Researcher: Our nanobody covers a patch of strands and adjoining loops on bacterial large ribosomal subunit protein bL21.

The target sequence is: MFAIIETGGKQYRVQEGWRFNVERLDAAAGSEFVLDKVLLVNNGGTIAVGSPYLDGGKVTCEVLAHGRDKKVVVFKKRRRKDSAVKRGHRQEFTTLKVKAISA

The starting nanobody is: DVQLVESGGGLVQAGGSLRLSCAASGFTSGNGFMYWGRQAPGKGREWVSGIDGSGTTTAYASSVKGRFTISRDNAKNTLYLQMNNLKPEDTALYYCARFDDIGFAEVRLYWGQGTQVTVSS

Structure prediction before any mutation:
């Protein structure tokens, strides 16, 4: 059984018991957090797909920790002709553990 | 670059059949979950049918079950939808979609441009 969820503008494939990092959430470590933007659930071969989100779909998580990613910087002025900017500032993240998937 | 291109749409009379194709290219994984959706004029998107990476697990919306058959040919990276006993309410833009695993649990959803199916009475 797995779900695809959206948070922080990104999509993640998750299963019960999995740990994964998302964009920082405003939630205390040790608390429960519900992800309610669920795109898809596969429950042992029974598939439900949202348009774009499933009504009533949710993924219940435990907030394990918050942290900070290393800055990644690519400056276009010195190295490139294009003005394409790679996000390069410190990124805060939240580590979640999936407790339950329901649709 | 990754690309999904649908084909096989057209005008057909009620009771008729069409076979849609979706050619996938530029993906580095052959195991992505794929599905067909549709959007009728003035309505929201509706999920139609999905298939897992191996082609063994399929699912259908109740409105098309028994009439539509999803399949894939992984050697050709092509998704199919056989549509039989078509009804005017099947008229829609049909599009294929794929979730591509990009690492660290993150996935990315890709869409084709769609192919028009019009069922006349």
């Amino acid at each position: 059984m797995f779900a695809i969820i959206e948070t922080g503008g990104k999509q993640y494939r998750v299963q019960e018991g999995w740990r994964f990092n998302v964009e920082r959430l405003d939630a205390a470590a040790g608390s429960e957090f519900v992800l309610d933007k669920v795109l898809l659930v596969n429950n042992g071969g029974t598939i439900a797909v949202g348009s774009p989100y499933l009504d009533g779909g949710k993924v219940t998580c435990e907030v394990l920790a918050h942290g900070r990613d290393k800055k990644v910087v690519v400056f276009k002025k010195r190295r490139r002709k294009d003005s394409a900017v790679k996000r390069g500032h410190r990124q805060e993240f939240t580590t979640l553990k999936v407790k339950a998937i329901s649709a | 670059d990754v690309q999904l291109v649908e084909s096989g749409g057209g005008l057909v009379q009620a009771g008729g059949s069409l076979r849609l194709s979706c050619a996938a290219s530029g993906f580095t994984s052959g195991n992505g979950f794929m599905y067909w959706g549709r959007q009728a004029p003035g309505k929201g998107r509706e999920w139609v049918s999905g298939i897992d990476g191996s082609g063994t697990t399929t699912a259908y919306a109740s409105s098309v079950k028994g009439r539509f058959t999803i399949s894939r040919d992984n050697a050709k990276n092509t998704l199919y939808l056989q549509m039989n006993n078509l009804k005017p309410e099947d008229t829609a833009l049909y599009y294929c979609a794929r979730f591509d695993d990009i690492g660290f649990a993150e996935v990315r959803l890709y869409w084709g441009q769609g192919t028009q199916v019009t069922v006349s009475s």

Modeller: Every structure and binding outcome here is computed, with nothing measured. Numbering runs sequentially along each chain, without an antibody scheme. The binder's CDR3 lies along the target strand from Lys10 to Arg13 and reaches Ile4, Leu39 and Leu40. Its other CDRs and framework cover target Leu40, Gly45, Ile47 and Val49. Each mutant is compared with the parent, the best design so far.

Researcher: Binder Thr58, in CDR2, has no steady contact with the target. Is the T58N mutant predicted to be the better binder?

Modeller: No, predicted comparable, so the parent stays. Asn58 only grazes target Ile47, probably too lightly for this exchange of small polar residues to matter.

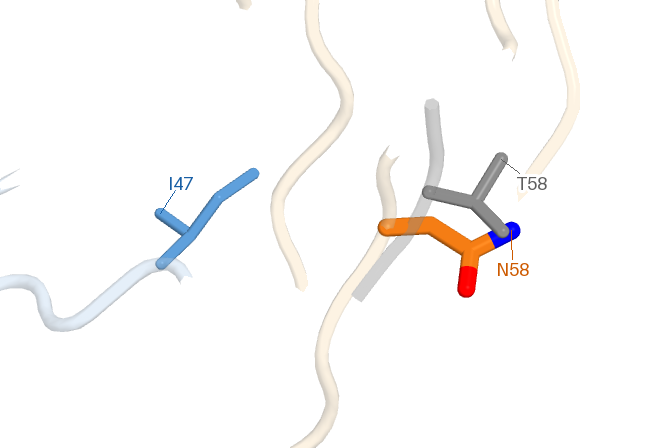
T58N near target Ile47, with the old side chain gray, the new one orange and target residues blue. Dashes in these pictures mark polar contacts in a single prediction; some don't hold up in repeat predictions, and the text doesn't count them.

Researcher: Glu106, in CDR3, rests against target Lys10 and Tyr12. Is E106Y worse at binding than the parent?

Modeller: Yes, it is predicted to be far worse, and the mutant has no reliable placement on the target. Tyrosine adds bulk and removes a negative charge that may complement Lys10.

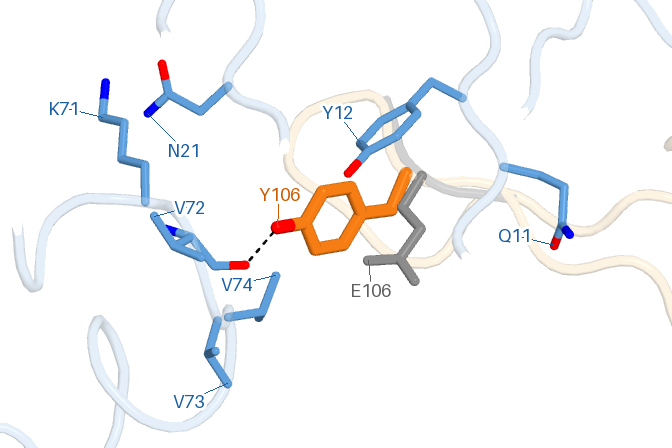
E106Y with target residues including Gln11, Tyr12 and Asn21.

Researcher: What happens to binding when E106W replaces that same glutamate?

Modeller: It likely goes down sharply, again without a dependable pose. A large aromatic ring seems a poor substitute for a flexible acid beside target Lys10 and Tyr12.

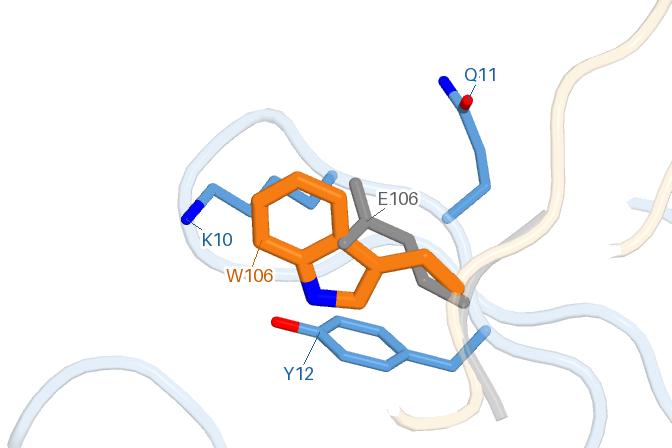
E106W with target Lys10, Gln11 and Tyr12.

Researcher: Does E106S, putting a small side chain there, improve binding, or is it a liability?

Modeller: It's a predicted liability, though milder than the aromatics. Ser106 loses target Lys10 and just brushes Gln11 and Tyr12. Excess bulk cannot explain all three losses, so glutamate's reach or charge probably matters. Glu106 stays.

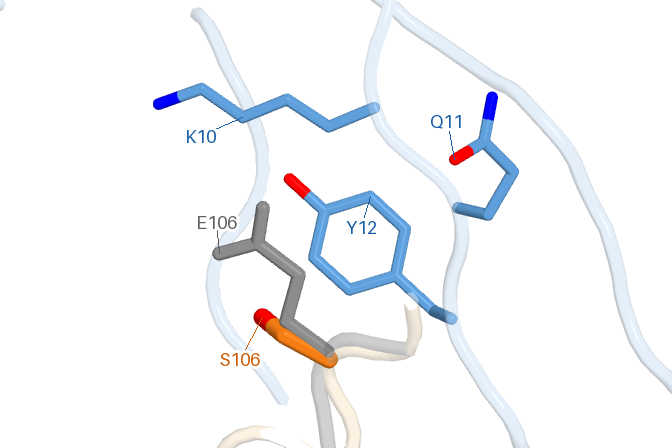
E106S with target Lys10, Gln11 and Tyr12.

Researcher: Phe104, in CDR3, lightly touches target Tyr12. True or false: F104V would boost affinity.

Modeller: False; predicted affinity stays level. Val104 makes no lasting contact, suggesting that the ring contributes little in this parent, which we keep.

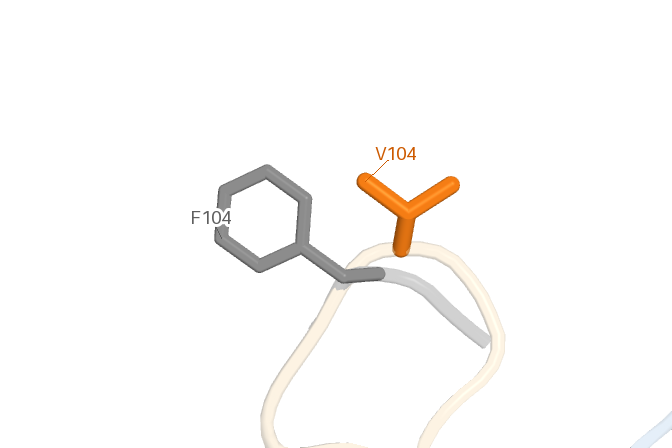
F104V, with no target residue near enough to draw.

Researcher: Asp101, also in CDR3, skims target Arg13. Is D101P predicted to be the better binder?

Modeller: Yes, predicted better, and it becomes the parent. Pro101 has no steady target contact, but binder Phe104 now settles against target Trp18. Proline restricts the backbone, so it may favor a loop shape that suits this surface.

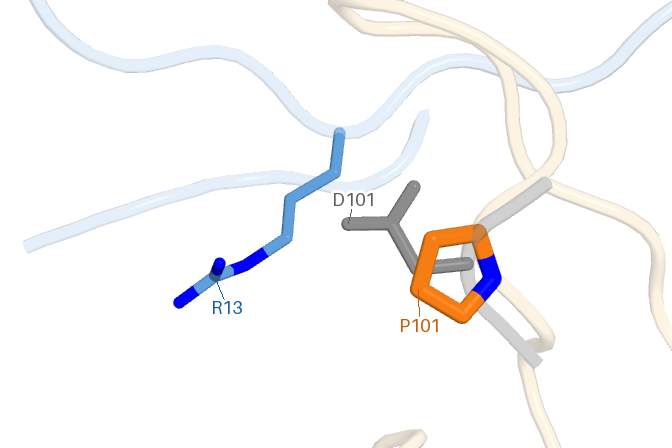
D101P with target Arg13.

Researcher: Phe99, in CDR3, sits against target Ile4, Leu39 and Leu40. Is F99V worse at binding than this new parent?

Modeller: No, it is predicted to be better, and the swap is carried forward. Val99 keeps only Ile4, and the binder shifts. Binder Tyr35 gains target Leu40, binder Val107 gains target Arg13, and binder Leu109 forms a backbone hydrogen bond to target Gln11, while binder Ala59 leaves target Ile47. The smaller hydrophobic side chain may let its neighbours seat more closely.

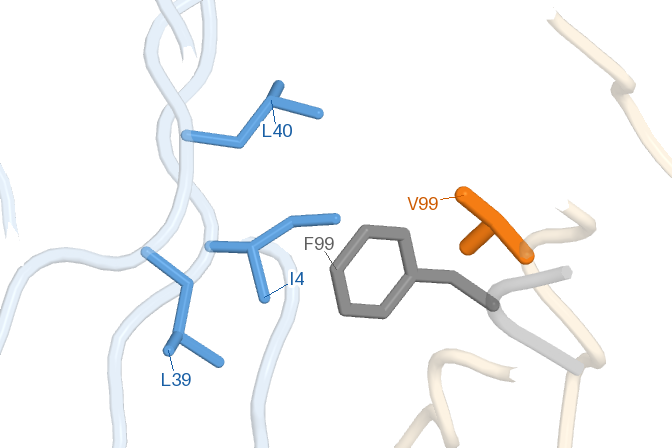
F99V with target Ile4, Leu39 and Leu40.

Researcher: Tyr35, in CDR1, now lies against target Leu40 and Val49. What happens to binding with Y35Q?

Modeller: It likely falls a long way, and no trustworthy pose emerges. Glutamine's amide is probably a poor match for those hydrophobic side chains, which offer it no hydrogen bonds.

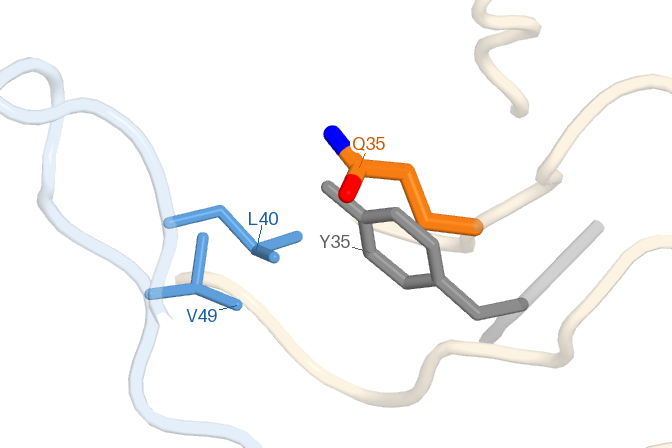
Y35Q with target Leu40 and Val49.

Researcher: In this parent, binder Phe104 only brushes target Trp18 and Arg19. Does F104Y help, or is it a liability?

Modeller: Neither; it's predicted neutral and is not kept. Tyr104 just grazes Arg19, so the added hydroxyl appears to find little to do at the interface's edge.

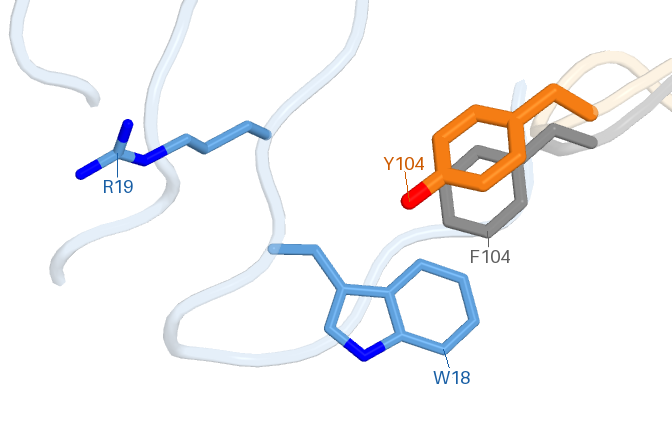
F104Y with target Trp18 and Arg19.

Researcher: Val107, in CDR3, nestles against target Gln11, Tyr12 and Arg13, and its backbone hydrogen-bonds to that of Gln11. True or false: V107L would boost affinity.

Modeller: False; predicted affinity drops steeply, and the binder's placement becomes uncertain. Valine branches next to the backbone and favors the extended shape used in strand pairing. Leucine is longer and branches farther out, which may disturb that fit.

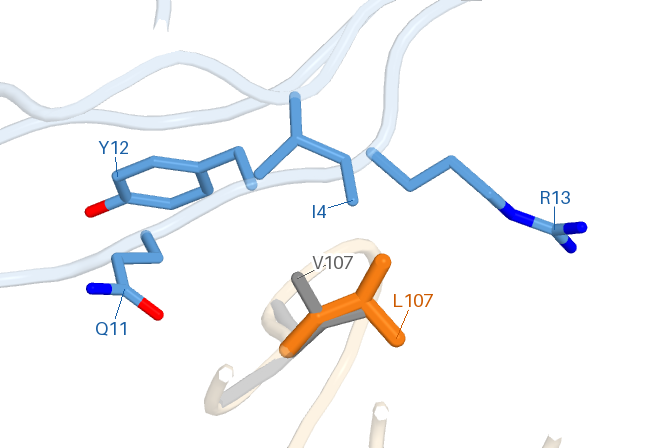
V107L with target Ile4, Gln11, Tyr12 and Arg13.

Researcher: Thr56, in CDR2, makes no lasting target contact. Is T56S predicted to bind better?

Modeller: No, predicted comparable, leaving the parent unchanged. Ser56 makes none either, so the lost methyl group seems unimportant to the interface.

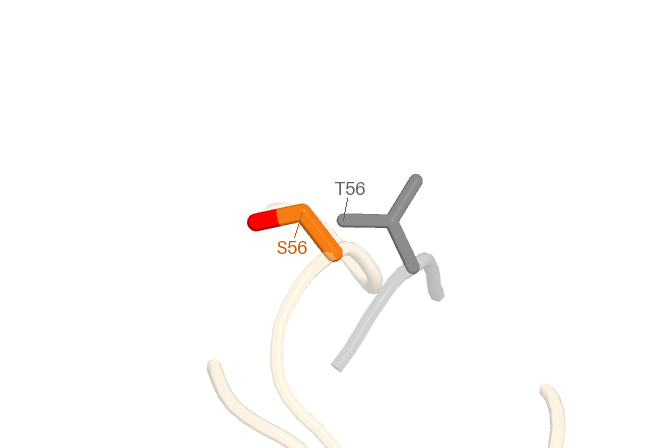
T56S, with no target residue near enough to draw.

Researcher: Leu109, in CDR3, has that backbone hydrogen bond to target Gln11. Is L109D worse than the parent?

Modeller: Yes, far worse in the prediction, with no convincing pose. Even a residue that bonds through the backbone needs a suitable side chain. Aspartate may put a charge too near hydrophobic target Ile4 and Leu39.

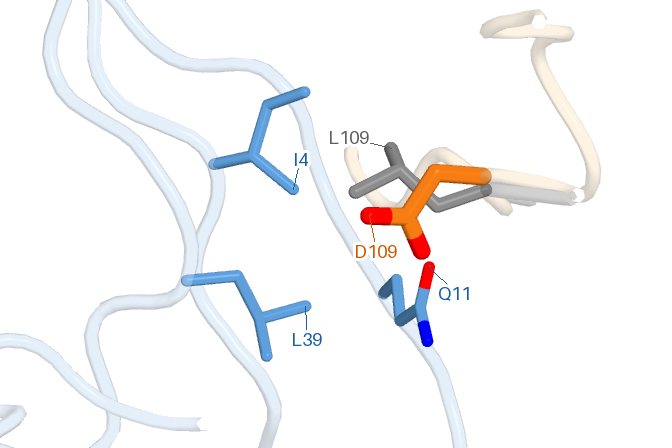
L109D laid onto the parent's pose, with target Ile4, Gln11 and Leu39.

Researcher: Back at binder Tyr35, against target Leu40 and Val49, what happens to binding with Y35M?

Modeller: It likely goes up, and this mutant becomes the parent. Met35 keeps both contacts, while binder framework residues Arg45 and Trp111 now reach target Val49. Methionine is slimmer than tyrosine and less polar than glutamine, so it may preserve hydrophobic packing while letting the framework approach.

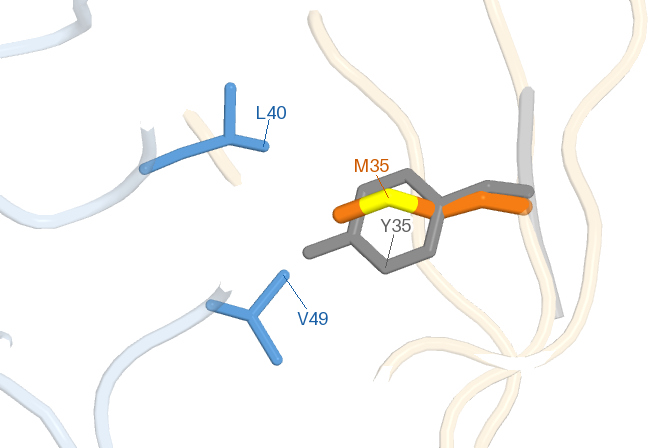
Y35M with target Leu40 and Val49.

Researcher: Ala105, in CDR3, shares a backbone-to-backbone hydrogen bond with target Arg13. Is A105L an improvement or a liability?

Modeller: Neither; modelled binding is about the same, so alanine stays. Leu105 keeps the bond and adds contact with target Trp18. The backbone pairing probably matters more here than extra side-chain contact.

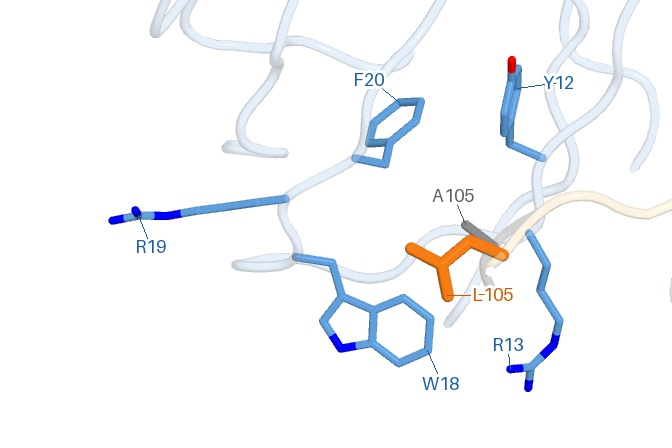
A105L with target Tyr12, Arg13, Trp18, Arg19 and Phe20.

Researcher: Binder Val107 now touches target Ile4 as well as Gln11, Tyr12 and Arg13. True or false: V107L would boost this parent's affinity.

Modeller: False; predicted affinity again falls sharply. Leu107 retains those contacts and the backbone bond. Binder Phe104 gains target Trp18 and binder Ala105 gains target Tyr12, but binder Val99 loses target Ile4. Leucine may crowd its neighbour away from that spot.

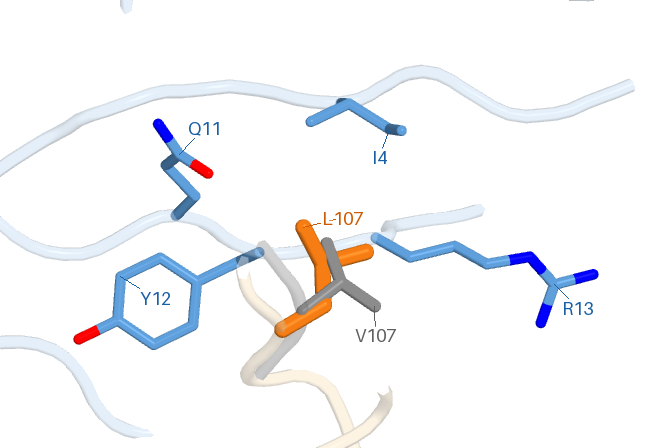
V107L with target Ile4, Gln11, Tyr12 and Arg13.

Researcher: Is V107F, replacing the same valine, predicted to be the better binder?

Modeller: No, predicted far worse, with no reliable docked arrangement. The ring is probably too large to fit while the backbones stay paired.

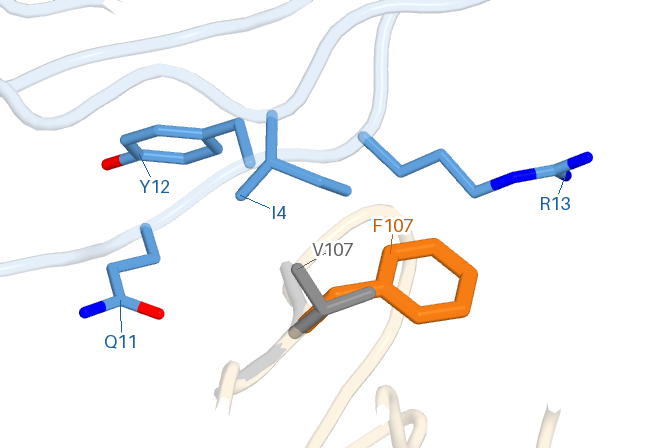
V107F with target Ile4, Gln11, Tyr12 and Arg13.

Researcher: V107I keeps that valine's branching and adds a carbon. Is it worse than the parent?

Modeller: Yes, predicted worse, though less severely than leucine or phenylalanine. Ile107 keeps valine's contacts and backbone bond, binder Phe104 gains target Trp18, and binder Ala105 gains target Trp18 and Phe20. These contacts don't explain the loss. The series suggests that branching near the backbone helps but extra volume costs, and Val107 stays.

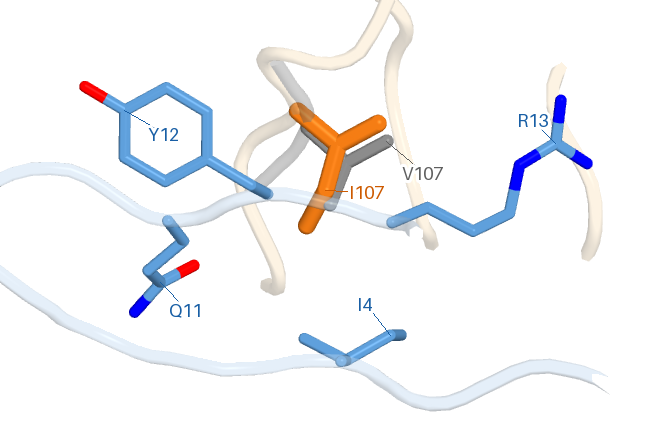
V107I with target Ile4, Gln11, Tyr12 and Arg13.

Researcher: Binder Leu109 still has its backbone bond to target Gln11. Does L109T improve binding, or is it a liability?

Modeller: It's a large predicted liability. Thr109 keeps that bond, adds another to Gln11, and presses against target Ile4 and Gln11, while binder Phe104 and Ala105 gain target Trp18. However, binder Arg45 loses target Val49 and binder Val107 loses target Ile4. As with aspartate, a shorter, more polar residue may unsettle the surrounding packing.

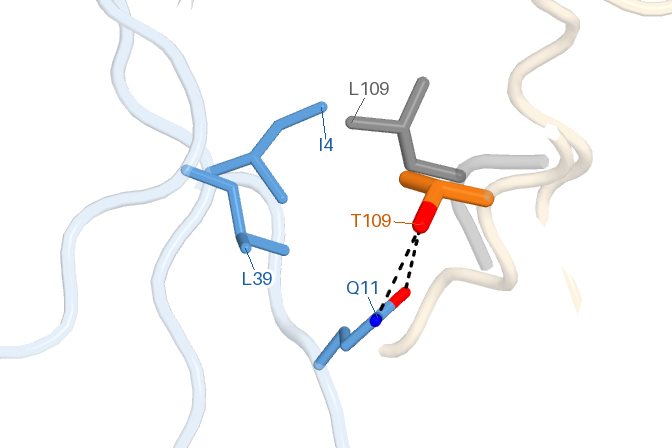
L109T with target Ile4, Gln11 and Leu39.

Researcher: Arg108, in CDR3, grazes target Gly9 and Gln11. Does R108K help or hurt?

Modeller: Neither; it's predicted neutral, and the parent stands. Lys108 keeps the positive charge and a faint contact with Gln11, so probably little changes.

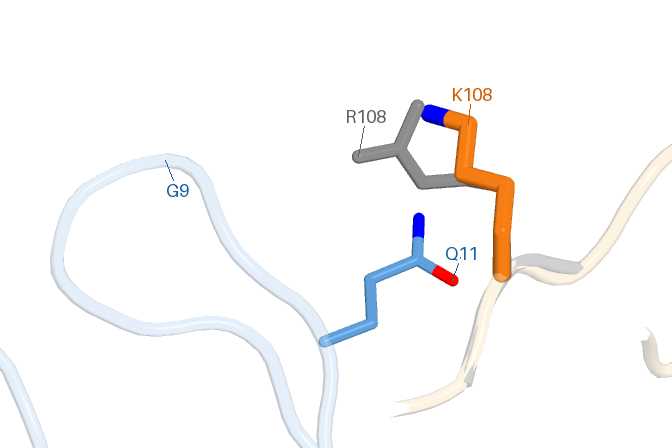
R108K with target Gly9 and Gln11.

Researcher: Which design comes out best overall?

Modeller: Y35M+F99V+D101P, which is predicted to bind far better than the start and has a confidently modelled interface.

Its sequence is: DVQLVESGGGLVQAGGSLRLSCAASGFTSGNGFMMWGRQAPGKGREWVSGIDGSGTTTAYASSVKGRFTISRDNAKNTLYLQMNNLKPEDTALYYCARVDPIGFAEVRLYWGQGTQVTVSS

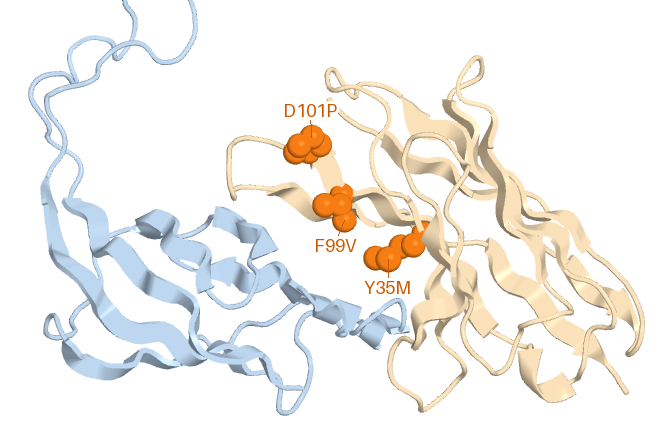
The final complex, with the target pale blue, the binder pale orange and the Y35M+F99V+D101P side chains as orange spheres.

Researcher: What does this target want from a binder?

Modeller: The predictions favor a CDR3 paired along the target strand, with backbone hydrogen bonds from binder Ala105 to target Arg13 and from binder Val107 and Leu109 to target Gln11. Along that stretch of the binder, they prefer glutamate at 106 beside target Lys10 and Tyr12, compact valine at 107 and hydrophobic leucine at 109. Proline at 101 may help shape the loop.

On the hydrophobic patch, they favor modest nonpolar side chains over the original aromatics at two positions: binder Val99 on target Ile4, and binder Met35 on target Leu40 and Val49. Around them, binder Phe33, Trp47 and Trp111 together cover target Ile47 and Val49, and binder Arg45 touches Val49 and makes a backbone hydrogen bond to target Ser51.

In the binder, the predictions disfavor aromatics or serine at 106, side chains larger than valine at 107, glutamine at 35, and aspartate or threonine at 109. The swaps tried at 56, 58, 104, 105 and 108 make little difference, and added contacts alone are no assurance of better predicted binding.